Tuning a nanobody against an archaeal Roadblock/LAMTOR2 protein

The target is a Roadblock/LAMTOR2 domain-containing protein from Archaea.

Target sequence: MAVAVEALRKLLHDFNARTGSKMSAIVSRSGVPVAWVLPDDAQVDNFATMAATLLGALEVIYATMKANPPTHVTVESEGGILSVREVTGKMFFVAMAERRSPALVRAIDEVIAKAKGLTS

Starting nanobody, numbered sequentially along the chain: QVQLVESGGGSVQAGGSLRLSCAASGSVSSLLTFGWFRQAPGKEREGVAALVRIIGTTYYADSVKGRFTVSLDNAKNTVYLQMNSLKPEDTALYYCAAVRVFLPFRLDPDFFIYWGQGTQVTVSA

All structures and binding effects here are computed, so they are presumably reasonable guesses, but none has been measured.

Problem: What happens if we change proline 104 to glycine and isoleucine 113 to leucine, both in the nanobody's CDR3 loop?

Solution: The pair is expected to hurt badly. Originally, Pro104 rests on the target's helix at Gly56 and Val60, and Ile113 lies against the target's Ser30. Afterward, no binding position can be predicted reliably. Glycine gives up proline's packing surface and rigidity, which may loosen the loop, though leucine could share the blame. The starting design remains the baseline.

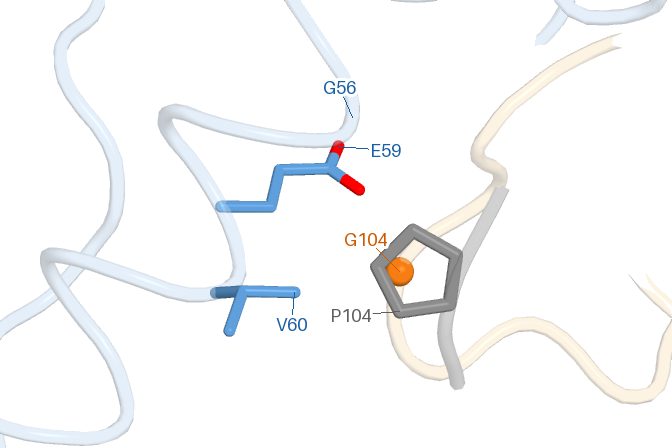
Proline 104 to glycine near the target's Gly56, Glu59 and Val60, with the old side chain in gray, the new in orange and target residues in blue. Each close-up shows one of several predicted models, with close polar atoms joined by dashes; some don't hold up in repeat predictions, and the text doesn't count them.

Problem: How about valine 101 to isoleucine, also in CDR3?

Solution: Computed binding goes down sharply. Val101 fits between the target's loop residue Ser30 and its helix residues Thr49 and Ala52. Isoleucine is only one carbon larger, yet the predicted complex becomes uncertain, suggesting little spare room here.

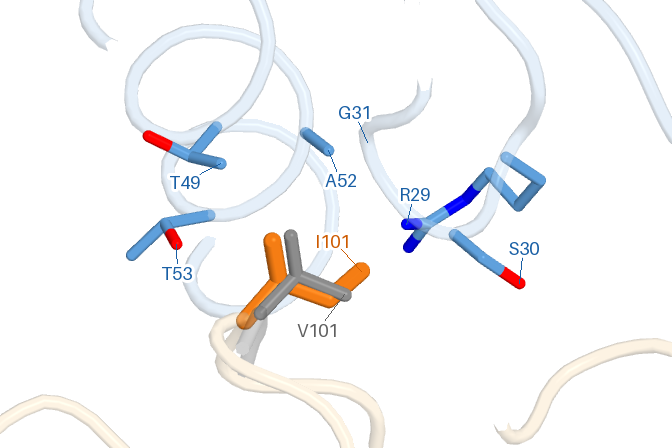
Valine 101 to isoleucine, with the target's Ser30, Thr49 and Ala52.

Problem: What do phenylalanine 102 to glutamine and phenylalanine 111 to asparagine do together in CDR3?

Solution: They are predicted to diminish binding greatly. Phe102 covers the target's Thr53, Gly56, Ala57 and Val60, while Phe111 leans on its Arg29 and Lys90. They also make backbone hydrogen bonds to Thr53 and Ser30, respectively. With polar amides in place of both rings, no dependable arrangement emerges, perhaps because too much hydrophobic surface is gone.

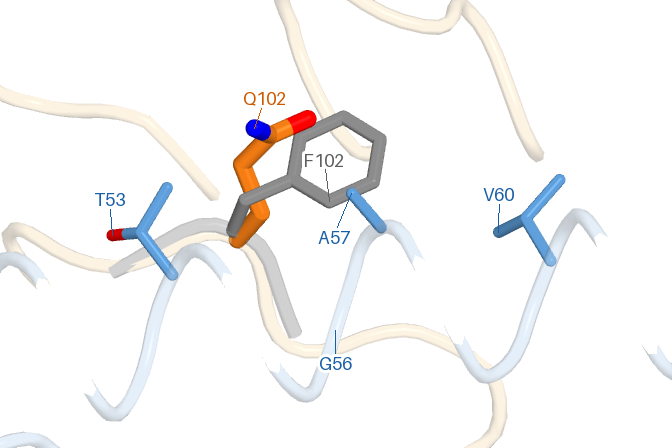
Phenylalanine 102 to glutamine, beside the target's Thr53, Gly56, Ala57 and Val60.

Problem: What is the effect of valine 99 to isoleucine, near the start of CDR3?

Solution: Computed binding stays about level, so the baseline keeps valine. Val99 touches the target's Ser30, whereas Ile99 has no lasting contact with the target. That particular touch seems dispensable.

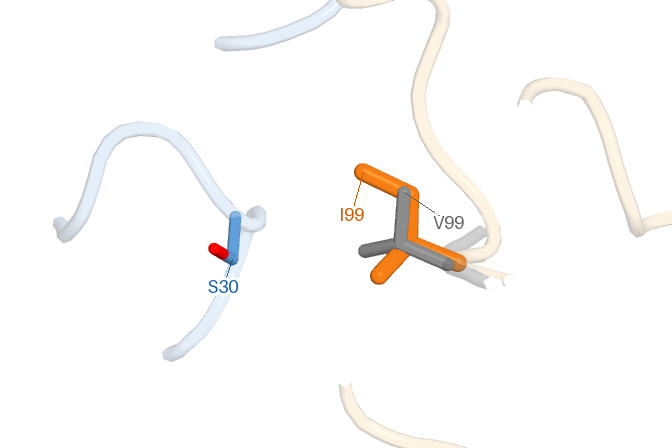
Valine 99 to isoleucine, next to the target's Ser30.

Problem: What if two CDR3 residues trade side chains, leucine 103 to phenylalanine and phenylalanine 105 to leucine?

Solution: This is expected to be a much weaker binder. In the baseline, Leu103 sits against the target's Arg29 and Phe105 reaches its Ala63. After the exchange, the nanobody cannot be placed with confidence. Both positions stay hydrophobic, so shape probably matters at one or both.

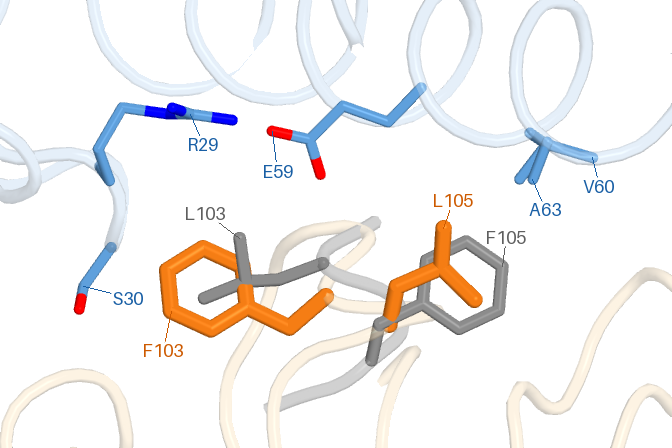
Leucine 103 to phenylalanine and phenylalanine 105 to leucine, with the target's Arg29, Val60 and Ala63.

Problem: How does the nanobody fare with valine 101 to serine and phenylalanine 111 to glutamine?

Solution: Predicted binding falls steeply. Val101 had nestled among the target's Ser30, Thr49 and Ala52, and Phe111 against its Arg29 and Lys90, but the variant has no trustworthy fit. Polar groups pay a price for shedding water, which may make them poor substitutes. This trial cannot separate the two replacements.

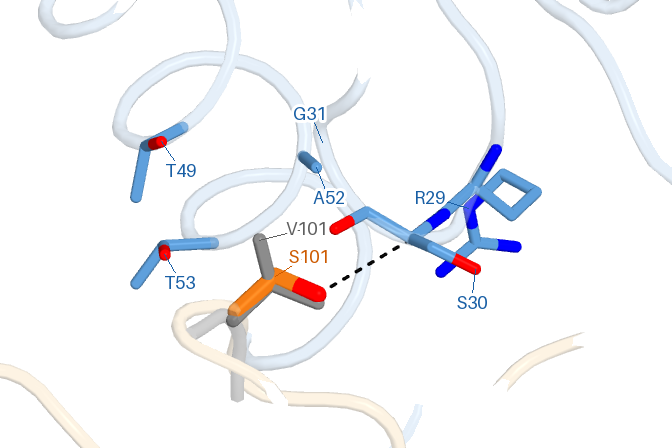
Valine 101 to serine, among the target's Ser30, Thr49 and Ala52.

Problem: What comes of phenylalanine 102 to leucine?

Solution: This replacement is expected to help, and it enters the baseline. Leu102 keeps the backbone hydrogen bond to the target's Thr53 and still presses on Thr53 and Gly56, but no longer reaches Ala57 or Val60. The contacts alone do not explain the gain. Possibly a smaller hydrophobic side chain settles more comfortably against the helix.

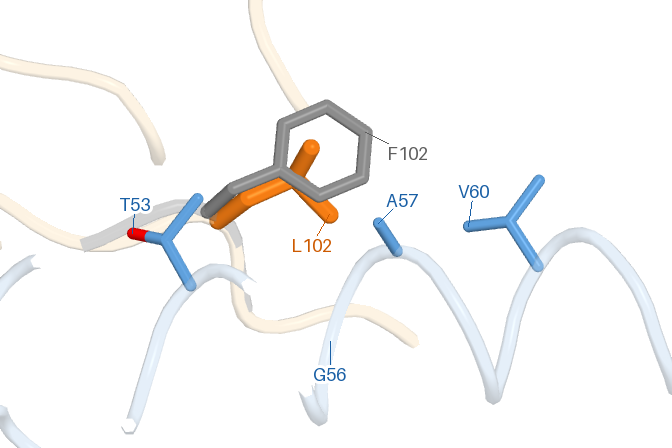
Phenylalanine 102 to leucine, along the target's Thr53, Gly56, Ala57 and Val60.

Problem: What about arginine 100 to tyrosine with leucine 102 to histidine, both in CDR3?

Solution: Together they are predicted to diminish binding severely. Arg100 only grazes the target's Thr53, while Leu102 lies firmly on Thr53 and Gly56. With the replacements, the docking becomes unreliable. Like glutamine earlier, histidine brings polarity to a largely nonpolar patch, although neither was tried alone.

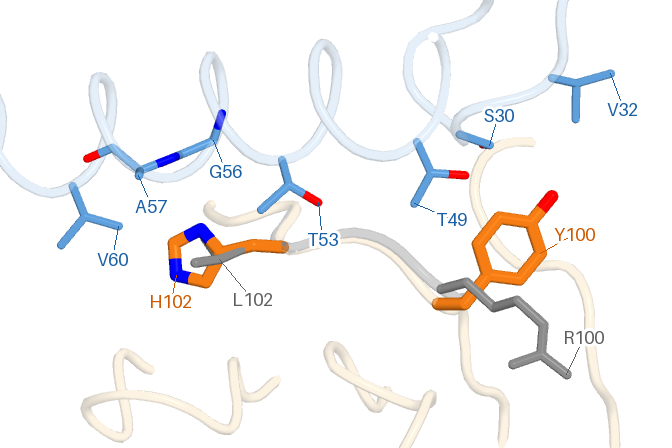
Arginine 100 to tyrosine and leucine 102 to histidine, near the target's Thr49, Thr53 and Gly56.

Problem: Where does valine 99 to alanine lead?

Solution: Computed binding drops a long way. Val99 meets the target's Ser30, and with alanine no convincing complex forms in the prediction. Since isoleucine lost that contact harmlessly, the likelier explanation is that branched bulk here supports the shape of CDR3.

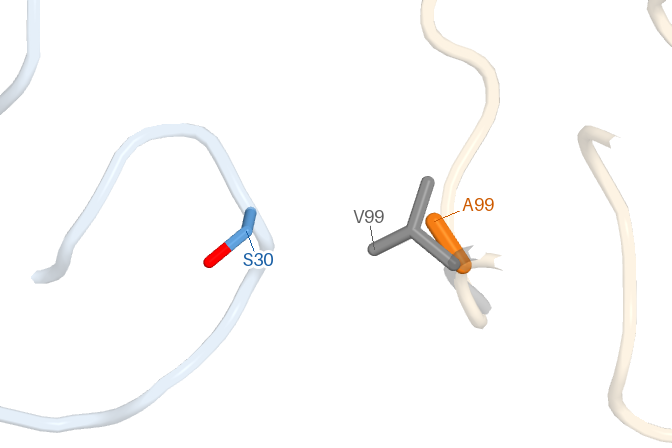
Valine 99 to alanine, beside the target's Ser30.

Problem: What follows from arginine 106 to glutamate and phenylalanine 111 to leucine in CDR3?

Solution: The result is expected to be a far weaker binder. Arg106 forms a salt bridge with the target's Glu59, despite sitting near its positively charged Arg29. Glu106 pairs with Arg29 instead. Leu111 retains the backbone hydrogen bond to the target's Ser30 and the contact with Lys90 but lets go of Arg29, while the nanobody's Phe105 picks up the target's Val60. The new contacts apparently cannot make up for losing the Glu59 bridge, the aromatic ring, or both.

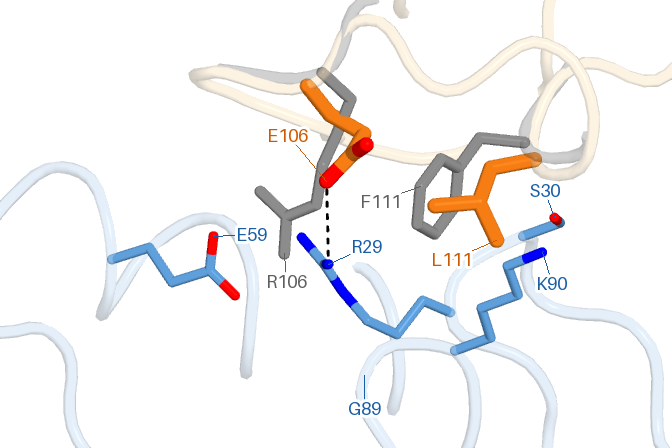
Arginine 106 to glutamate and phenylalanine 111 to leucine, with the target's Arg29, Ser30, Glu59 and Lys90.

Problem: What does threonine 57 to alanine do in the nanobody's CDR2?

Solution: It is expected to make little difference and is not carried forward. Thr57 just brushes the target's Val60, and alanine makes no consistent contact. Elsewhere, the nanobody's Pro104 comes to rest against the target's Glu59. Position 57 appears peripheral.

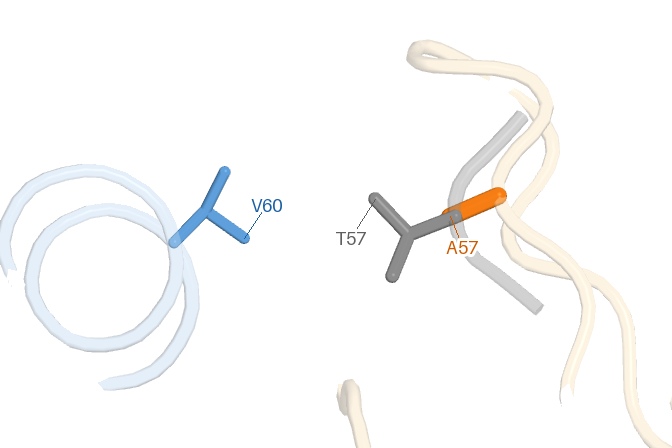
Threonine 57 to alanine, near the target's Val60.

Problem: And arginine 100 to serine?

Solution: Predicted binding is essentially unchanged, and the baseline stands. A faint touch on the target's Thr53 gives way to a faint touch on its Thr49. Arginine's length and charge seem to contribute little here.

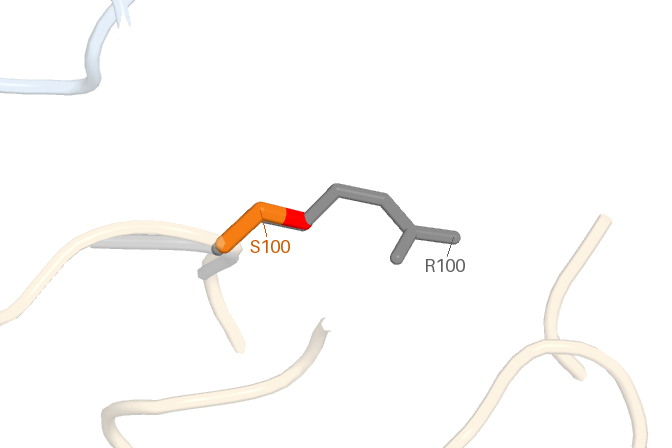
Arginine 100 to serine, with no target residue close enough to be drawn.

Problem: How does valine 101 to tyrosine turn out?

Solution: It is expected to hurt a great deal. Valine's fit against the target's Ser30, Thr49 and Ala52 gives way to an unresolved binding position. As with isoleucine, the larger side chain probably crowds the gap between the target's loop and helix.

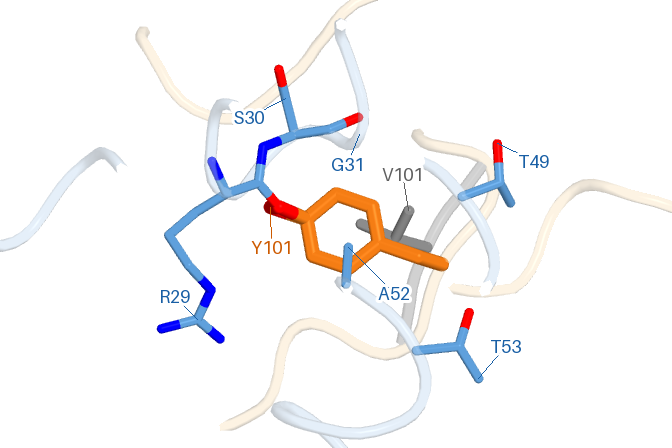
Valine 101 to tyrosine, with the target's Ser30, Thr49 and Ala52.

Problem: What happens with leucine 32 to alanine in the nanobody's CDR1, plus valine 101 to proline?

Solution: The pair is predicted to boost binding, and both join the baseline. Leu32 scarcely reached the target's Thr53, and Ala32 has no stable contact. Pro101 preserves valine's contacts with the target's Ser30, Thr49 and Ala52 and adds Gly31. Its compact, nonpolar ring may fill the gap while stiffening CDR3, but neither replacement was tested alone, so the credit cannot be assigned.

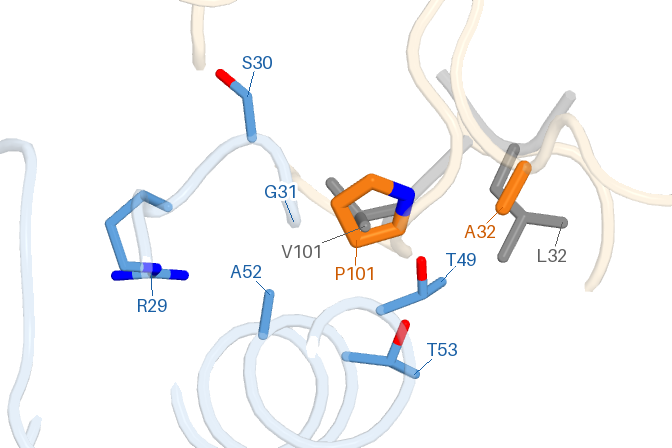
Leucine 32 to alanine and valine 101 to proline, with the target's Ser30, Gly31, Thr49, Ala52 and Thr53.

Problem: What is the effect of isoleucine 113 to phenylalanine, late in CDR3?

Solution: Computed binding goes down substantially, so isoleucine stays. In this baseline, Ile113 fits against the target's Ser30 and Val32. Phenylalanine loses Ser30 and merely skims Val32, suggesting that a broad, flat ring suits this loop less well than a branched chain.

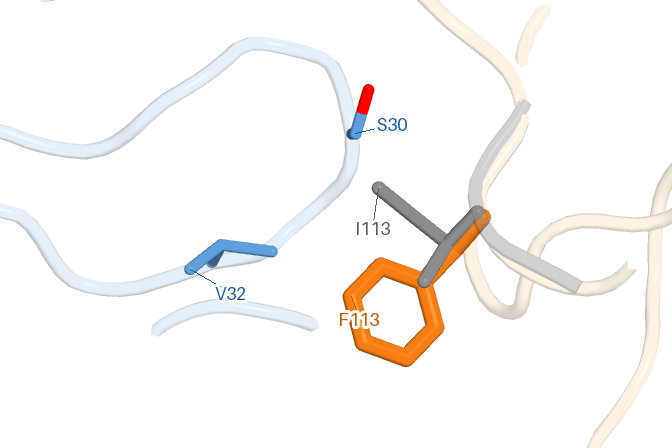
Isoleucine 113 to phenylalanine, by the target's Ser30 and Val32.

The best design overall combines leucine 32 to alanine, valine 101 to proline and phenylalanine 102 to leucine. It is expected to be a much stronger binder than the starting nanobody, and its interface is predicted with confidence.

Final sequence: QVQLVESGGGSVQAGGSLRLSCAASGSVSSLATFGWFRQAPGKEREGVAALVRIIGTTYYADSVKGRFTVSLDNAKNTVYLQMNSLKPEDTALYYCAAVRPLLPFRLDPDFFIYWGQGTQVTVSA

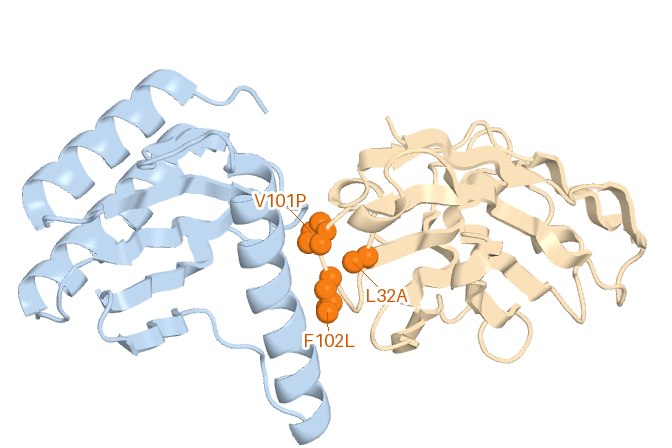
The final complex, with the target in pale blue, the nanobody in pale orange and the side chains that differ from the start as orange spheres.

The predictions favor a binder whose CDR3 fits closely across the target's loop from Arg29 to Val32 and its helix from Thr49 to Ala63. At the center, they favor a compact nonpolar residue at nanobody position 101, with proline in the best design, and leucine at 102. Branched hydrophobic side chains suit nanobody positions 99 and 113.

Around that core, the best design keeps Leu103, Pro104, Phe105 and Phe111, though these were only ever replaced in pairs. Its Arg106 pairs with the target's Glu59. Its Asp108 and Asp110 form salt bridges with the target's Lys90, and its Ile55 in CDR2 rests on the target's Val60, but these three went untested. Nanobody positions 57 and 100 tolerate the smaller residues tried.

The predictions argue against enlarging position 101, shrinking 99 to alanine or putting phenylalanine at 113. More tentatively, they discourage polar side chains at 101, 102 and 111, glycine at 104 and a reversed charge at 106.